# Design review: a nanobody against a Paenibacillus DUF3048 protein

The surface this nanobody covers is a patch of beta strands and adjoining loops, with hydrophobic side chains set among charged ones. It belongs to a DUF3048 C-terminal domain-containing protein from an unclassified Paenibacillus.

Target sequence: MKFQLEKYRVSYVYDAESKLYKRYINGDPHKDLDTGEQLTCSNVVILGTEHKVLDDVGRLSVNLEMGGEAILLQQGKVIRGSWIRRADDVIRIIKDNVEVPFYPGKTYFNIVPNKPDFESHIKLE

Starting nanobody: QVQLVETGGGLVQPGGSLRLSCTASGFKYRIPFATWYRQAPGKQRELVAVIFWVVDYQNYTDSVRGRFTISRDNTKNMVYLQMNSLKPEDTAVYYCNVHGTDSWGQGTQVTVSS

Computed backbone of the complex, before any changes:
Amino acid sequence: MKFQLEKYRVSYVYDAESKLYKRYINGDPHKDLDTGEQLTCSNVVILGTEHKVLDDVGRLSVNLEMGGEAILLQQGKVIRGSWIRRADDVIRIIKDNVEVPFYPGKTYFNIVPNKPDFESHIKLE
Amino acid sequence: QVQLVETGGGLVQPGGSLRLSCTASGFKYRIPFATWYRQAPGKQRELVAVIFWVVDYQNYTDSVRGRFTISRDNTKNMVYLQMNSLKPEDTAVYYCNVHGTDSWGQGTQVTVSS
């Protein structure tokens, strides 16, 4: 199972034996600088966010406060839901009006625009 | 197909108030959240406010916090935006959008001018 963010060239490949996602950048294993080992995680979060262009060199402002669409990958499953963030709180994933807890371990957050639509930035294989 | 109709816009003086309404129809599932956006001439459409249906959660962009209130009618698929203390920079076409759709209404024009 492979998940790829269209415009950011980041991908994750699930390993069912370890129950971990292996992280890739531009098709290459993304490795820890100190250990040389590929980065892995238990949870992959994709957040749909509002982006605003700030200047003529293309810098972006990203809204991480208002909530939006989300995908959570954990244990080889794809959970399509929403994200919220209350004041002084962390981002939480909601599916069917119930919070979905993260599986123990590392979580990587990935940010994509809401426009033209959230799903257009994601490729599932 | 989902249909969205925004109403309630108009011309007001600075400091005035308007209440926008969004009627959503054609849904076959429960709406998880709804959003108000606005777009001023020559500008990108920007997020204004969000409200969730079952989870007690709403939020606002900083430029409208304390002045605008998003709300909903639990018995209907209706969303409201109460806009108080309006400023010229609030001038825009306002759109509602509901989660899970790529449909947009015609929007409703809000003009704040002395």
């Amino acid at each position: 199972m492979k998940f790829q963010l269209e415009k950011y060239r980041v991908s994750y490949v699930y390993d069912a034996e370890s129950k971990l996602y292996k992280r890739y950048i531009n098709g290459d294993p993304h490795k820890d600088l100190d250990t040389g080992e590929q980065l892995t995680c238990s949870n992959v979060v994709i957040l749909g966010t509002e982006h605003k262009v700030l200047d003529d060199v293309g810098r972006l402002s990203v809204n991480l406060e208002m909530g939006g669409e989300a995908i959570l990958l954990q244990q080889g499953k794809v959970i399509r839901g929403s994200w919220i963030r209350r004041a002084d709180d962390v981002i939480r994933i909601i599916k069917d009006n119930v919070e979905v807890p993260f599986y123990p371990g590392k979580t990587y957050f990935n940010i994509v625009p809401n426009k033209p639509d959230f799903e257009s930035h994601i490729k599932l294989e | 197909q989902v249909q969205l109709v925004e109403t309630g816009g108009g011309l007001v003086q600075p400091g005035g108030s308007l209440r926008l309404s969004c009627t959503a129809s054609g849904f076959k599932y429960r709406i998880p959240f709804a959003t108000w956006y606005r777009q001023a001439p020559g500008k990108q459409r920007e997020l204004v406010a969000v409200i969730f249906w079952v989870v007690d959660y709403q939020n606002y962009t900083d430029s409208v916090r304390g002045r605008f209130t998003i709300s909903r009618d639990n018995t209907k698929n209706m969303v409201y935006l109460q806009m108080n203390s309006l400023k010229p920079e609030d001038t825009a076409v306002y759109y509602c959008n509901v989660h899970g759709t790529d449909s947009w209404g015609q929007g409703t024009q809000v003009t704040v001018s002395s």

All structures and outcomes here come from comparing computed predictions, and none is measured. Each variant is built on the baseline, the best design so far, and judged against it. Numbering is sequential along each chain, and residues are the binder's unless marked as the target's.

## CDR2 and CDR3 across the strands

Phe52Lys is predicted to lower affinity. Phe52, in CDR2, rests against target Ser82 and Ile84, while the lysine variant finds no reliable pose. A flexible, charged chain is probably a poor substitute for a ring beside isoleucine.

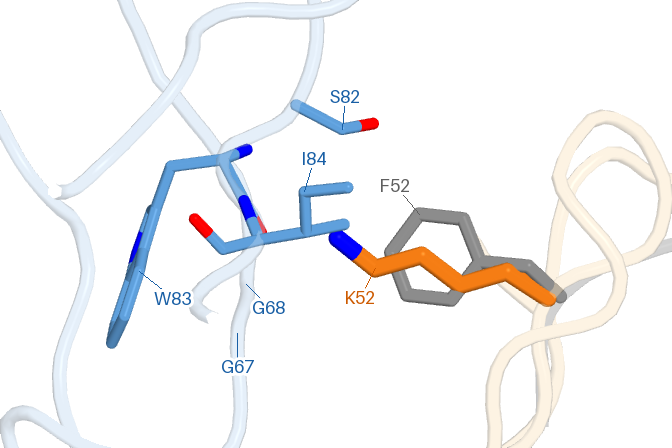
Phe52Lys laid onto the earlier pose, with the old side chain gray, the new one orange and target residues, including Ser82 and Ile84, blue. Dashes in these pictures mark polar contacts in a single prediction; the text counts only contacts that most of the models share.

Val54Thr + Gly100Arg computes as far better and becomes the baseline. In CDR3, Arg100 forms a salt bridge with target Glu69, where glycine has no steady partner. In CDR2, Thr54 only grazes target Asn97, which valine lies against. Phe33, Tyr37 and Asp102 also gain contacts. The charge pairing is a plausible cause, but neither change is tested alone.

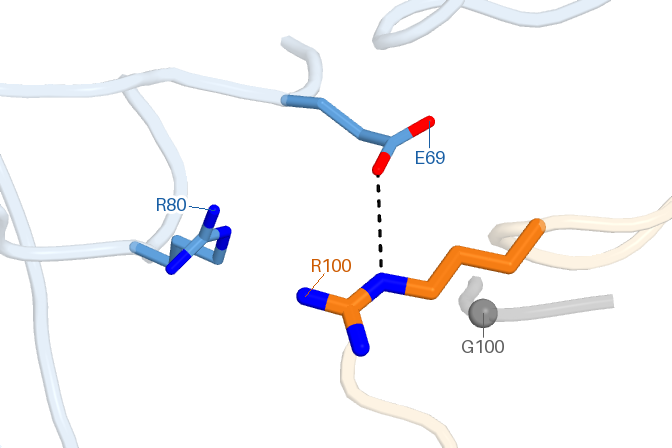
Gly100Arg with target Glu69 and Arg80.

After Asn59Arg + Asn97Asp, modelled binding moves downward. Position 59 in CDR2 stays against target Met66 but trades a hydrogen bond to the backbone of target Glu65 for one to that of target Arg85. In CDR3, Asp97 turns a faint contact with target Lys115 into a salt bridge, while His99 and Asp102 lose contacts. A new salt bridge does not guarantee a gain.

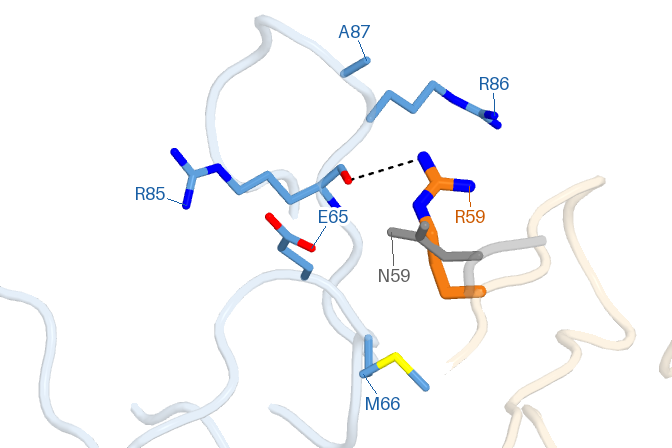
Asn59Arg with target Glu65, Met66 and Arg85.

With Thr54Tyr + Tyr57Val + Asn59Phe, the binder is expected to hold far less tightly. No dependable pose emerges. In the baseline, Tyr57 and Asn59 both hydrogen-bond to the target backbone, which valine and phenylalanine side chains cannot do, and this may explain the drop.

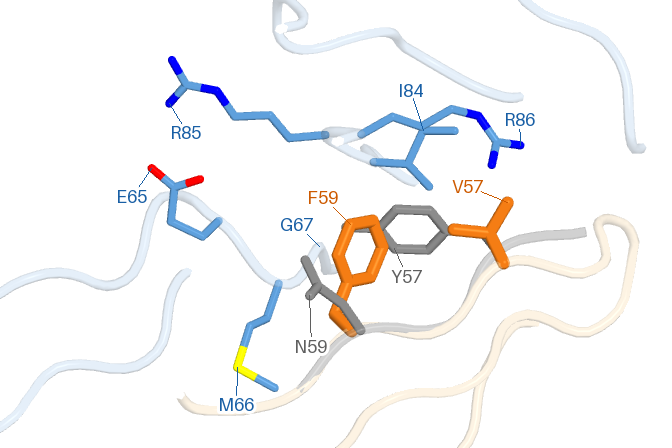
Tyr57Val + Asn59Phe laid onto the earlier pose, with target Glu65, Met66 and Arg85.

## CDR1 and the neighbouring aromatic patch

Given Pro32Ser, the nanobody is predicted to bind more strongly, and the change is carried forward. The CDR1 proline brushes target Ser82, and serine has no lasting contact. Val55 gains target Ile84, while His99 and Asp102 lose contacts. The benefit may come from a freer loop, but the contacts do not explain it.

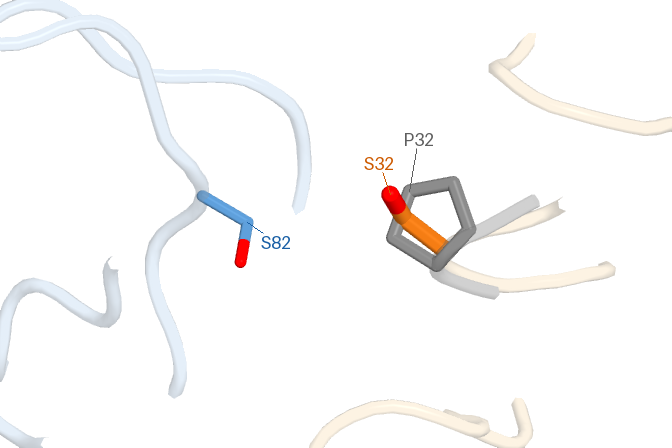
Pro32Ser with target Ser82.

Phe33Leu + Asp56Gly + Tyr57Leu is predicted to lower affinity sharply. The complex cannot be placed with confidence. Baseline Phe33 covers target Gly68, Glu69 and Ser82, Tyr57 lies along target Ile84, Arg85 and Arg86, and the Asp56 backbone bonds to target Arg86. Losing both rings and loosening CDR2 could each contribute.

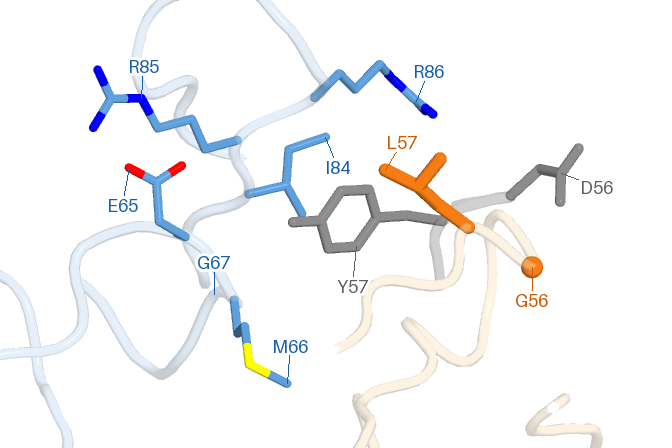
Asp56Gly + Tyr57Leu laid onto the earlier pose, with target Ile84, Arg85 and Arg86.

Thr54Tyr + Tyr57Val computes as worse than the baseline. Tyr54 still meets target Asn97 but lacks the backbone hydrogen bond that Thr54 now makes. Val57 retains only target Arg86 and loses the bonds to the backbone of target Glu65 and Arg85, as expected of a short side chain without a hydroxyl.

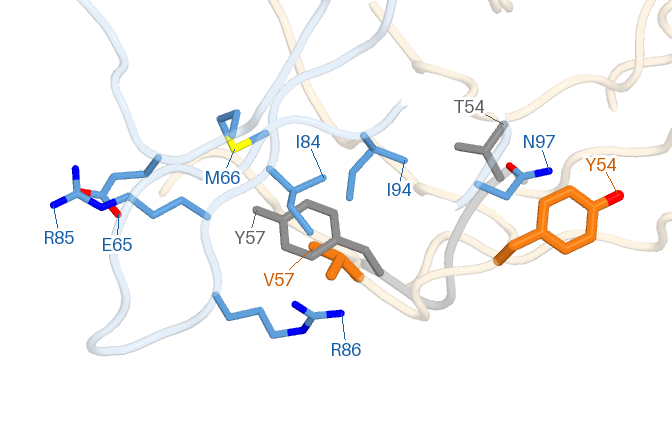
Thr54Tyr + Tyr57Val with target Glu65, Arg85, Arg86 and Asn97.

After Phe33Pro + Asp102Asn, modelled binding stays about level, and the baseline stands. Pro33 gives up the ring's packing and just reaches target Gly68, while Asn102 settles more fully against target Pro116. Ile31 and Ser32 pick up target Glu69, so neighbouring residues may compensate.

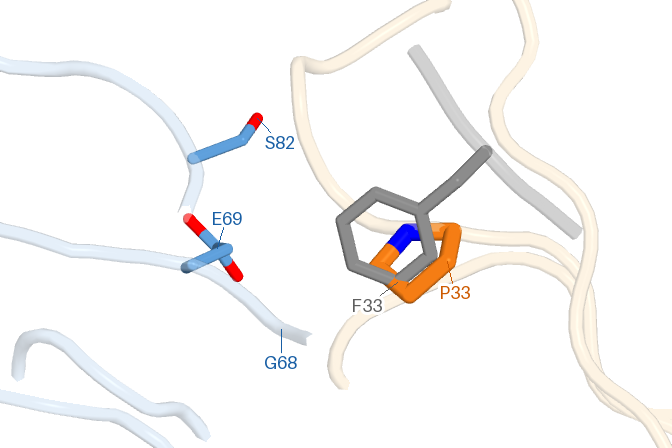
Phe33Pro with target Gly68, Glu69 and Ser82.

With Phe33Met + Phe52Tyr + Asp102Phe, predicted binding is far weaker. The pose is uncertain, so no new contacts can be read. Both phenylalanines around target Ser82 are altered, and a bulky ring arrives near target Pro116. Their effects cannot be separated.

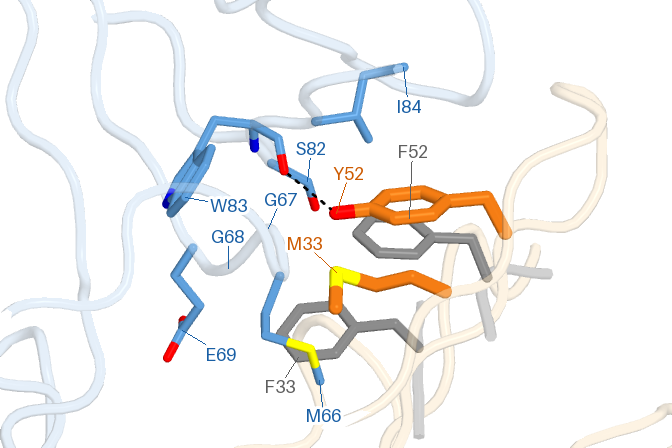
Phe33Met + Phe52Tyr with target Gly68, Glu69, Ser82 and Ile84.

Given Phe33Tyr + Arg100Asn, the nanobody is expected to bind much less strongly. Tyr33 keeps target Gly68 but loses target Glu69 and Ser82. Position 100 has no stable contact in either this baseline or the variant. The added hydroxyl may fit poorly, or the lost positive charge may matter near this acidic patch.

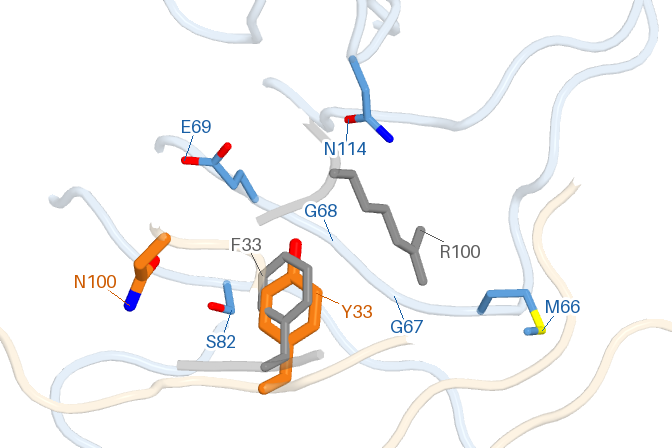
Phe33Tyr + Arg100Asn with target Gly68, Glu69, Ser82 and Asn114.

Thr54Val + Thr101Val is predicted to reduce affinity. Val54 stays against target Asn97 without the backbone hydrogen bond, and position 101 in CDR3 has no steady partner either way. Each change swaps a hydroxyl for a methyl, which might alter how its loop sits.

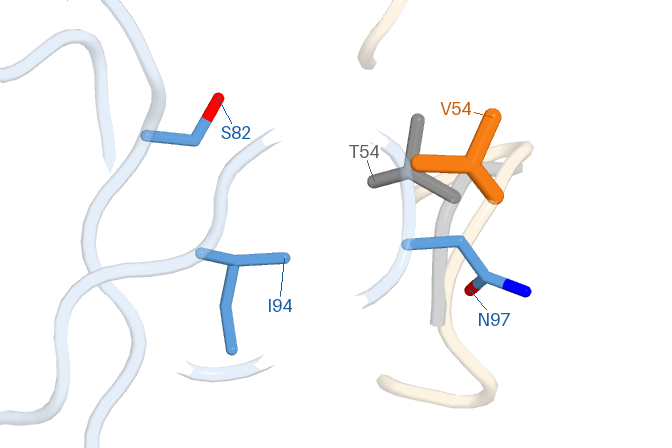
Thr54Val with target Ser82, Ile94 and Asn97.

## CDR3 and the other binding loops

Tyr29Ser + Ala34Met + His99Arg computes as better and becomes the baseline. Arg99 lies against target Glu69, which histidine hardly reaches, and a long cationic chain plausibly suits that acid. Neither CDR1 position has a steady target contact before or after. Tyr37, Arg100 and Asp102 newly engage target Lys115, but no single change can take the credit.

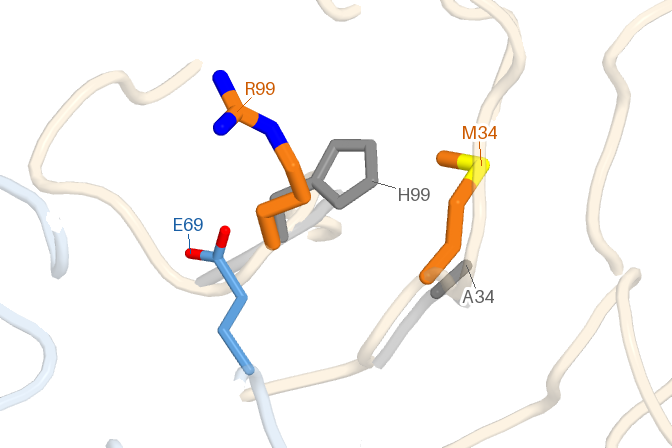
Ala34Met + His99Arg with target Glu69.

After Arg100Lys, modelled binding declines. In this baseline Arg100 hydrogen-bonds to the backbone of target Met66 and Gly67, leans on target Asn114, and bonds through its own backbone to target Lys115. Lysine makes only glancing contacts, and Asp102 loses target Lys115 and Pro116. Since charge is preserved, arginine's reach and multiple hydrogen-bond donors probably matter.

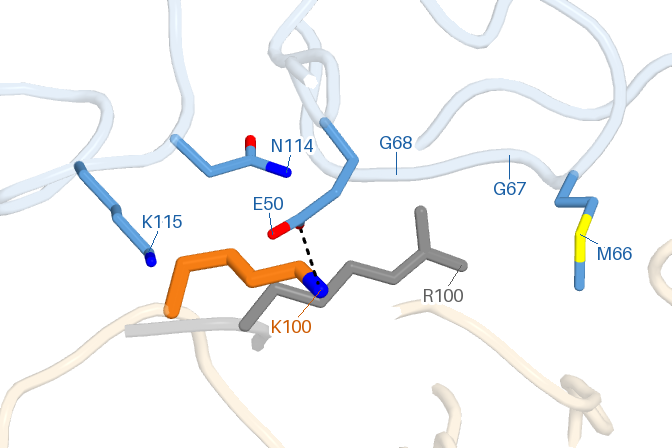
Arg100Lys with target Met66, Gly67, Asn114 and Lys115.

With Phe33Leu + Tyr57Arg, the binder is expected to hold far less tightly. No trustworthy pose results. Leucine removes the ring over target Gly68 and Glu69, and arginine would bring positive charge beside target Arg85 and Arg86. Either could be responsible.

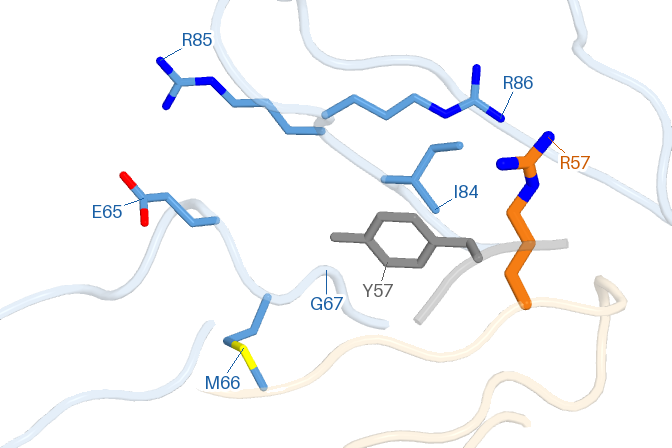
Tyr57Arg with target Glu65, Ile84, Arg85 and Arg86.

Given Phe33Arg + Arg100Asn + Thr101Ser, predicted binding is much weaker. Arg33 keeps only target Gly68, Asn100 keeps only target Asn114, and Ser101 lets go of target Asp117. Arg99 also loses target Glu69. Asparagine seems too short for arginine's bonds to the target backbone, though all three changes may contribute.

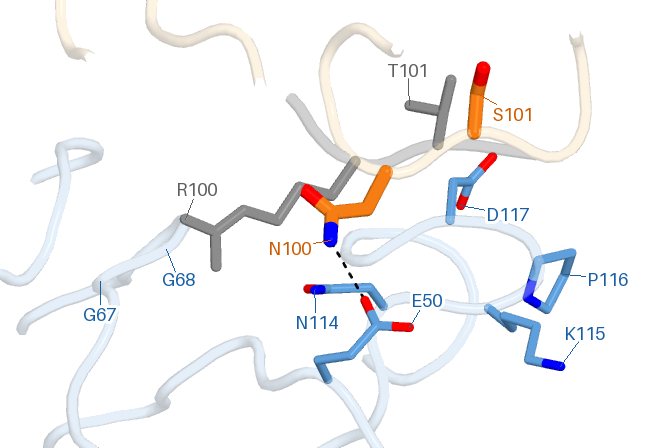
Arg100Asn + Thr101Ser with target Gly67, Asn114, Lys115 and Asp117.

## CDR2 and the target's isoleucines

Val55Gly is predicted to lower affinity greatly. Valine sits against target Ile94, whereas glycine holds no contact. The pose shifts, with Phe52 moving onto target Ile94 and Phe33 leaving target Glu69. Valine may fix the binder's position through hydrophobic contact, loop stiffness or both.

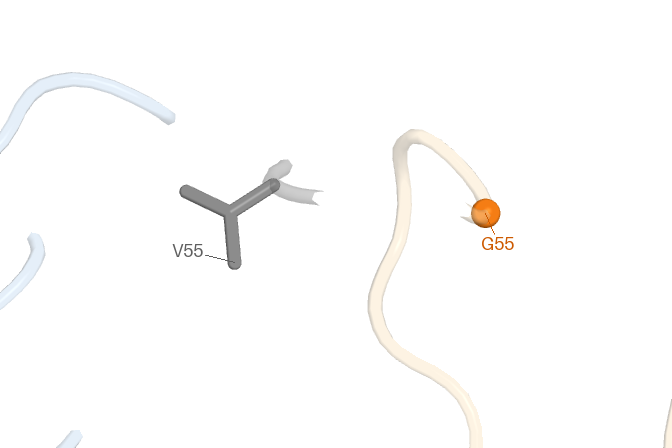
Val55Gly, with the old binder laid onto the new pose and no target residue near enough to draw.

Tyr57Asn computes as far worse than the baseline. Asparagine merely skims target Ile84 and Arg86 and loses the bonds to the backbone of target Glu65 and Arg85. Asp56 also loses its bond to target Arg86. This isolated change suggests that polarity is insufficient without a ring to supply packing and reach.

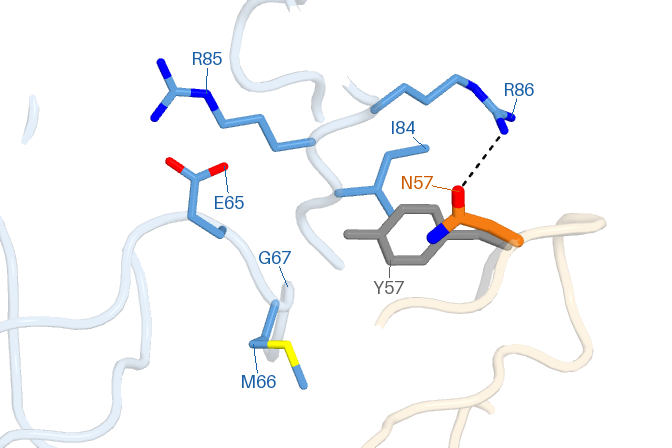
Tyr57Asn with target Glu65, Ile84, Arg85 and Arg86.

After Phe52Gly, modelled binding falls steeply. Glycine leaves target Ser82 and Ile84, and Phe33 takes them up at the expense of target Glu69. Tyr37 and Arg99 lose contacts too. One ring apparently cannot do the work of both.

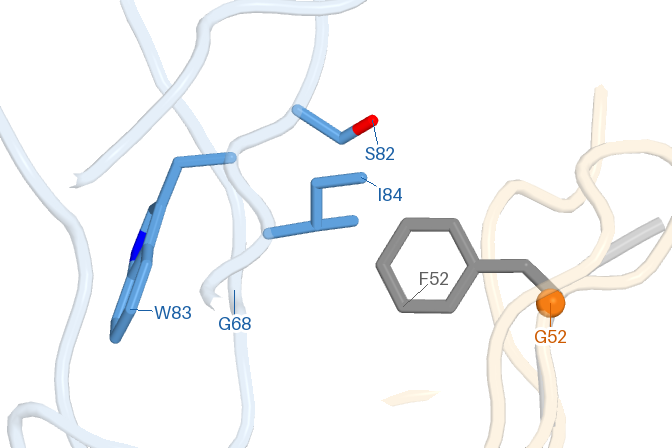
Phe52Gly with target Gly68, Ser82, Trp83 and Ile84.

## The whole interface

The best design carries Tyr29Ser + Pro32Ser + Ala34Met + Val54Thr + His99Arg + Gly100Arg. It is predicted to be far better than the start, with a confidently modelled interface.

Final nanobody: QVQLVETGGGLVQPGGSLRLSCTASGFKSRISFMTWYRQAPGKQRELVAVIFWTVDYQNYTDSVRGRFTISRDNTKNMVYLQMNSLKPEDTAVYYCNVRRTDSWGQGTQVTVSS

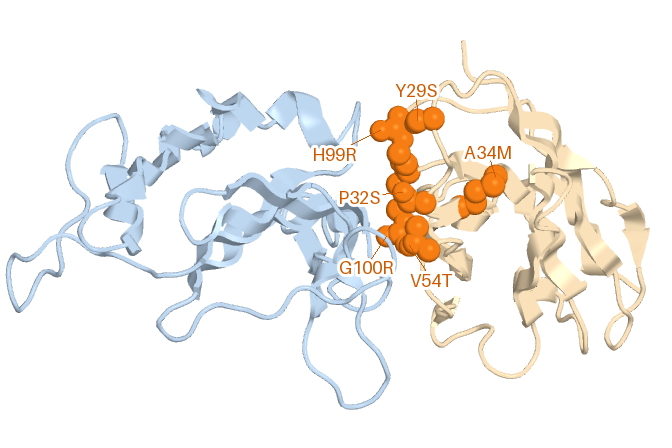
The final complex, with the target pale blue, the binder pale orange and side chains that differ from the start as orange spheres.

The predictions favor an aromatic and hydrophobic CDR2: Phe52 over target Ser82 and Ile84, Val55 against target Ile94, and Tyr57 linking the backbones of target Glu65 and Arg85. In CDR3 they favor arginine over lysine at 100, where it reaches the backbone of target Met66 and Gly67. Single changes support each of these, as well as serine over proline at 32.

Support for Thr54, Asn59, and Phe33 and Arg99 beside target Glu69 comes only from combined changes, and one variant with proline at 33 holds level. Framework Tyr37, Gln44, Leu47 and Trp104 also meet the target but are untested.

The predictions disfavor glycine at 52 or 55, lysine at 52, and trading Tyr57 or Arg100 for side chains that keep only their polarity or charge.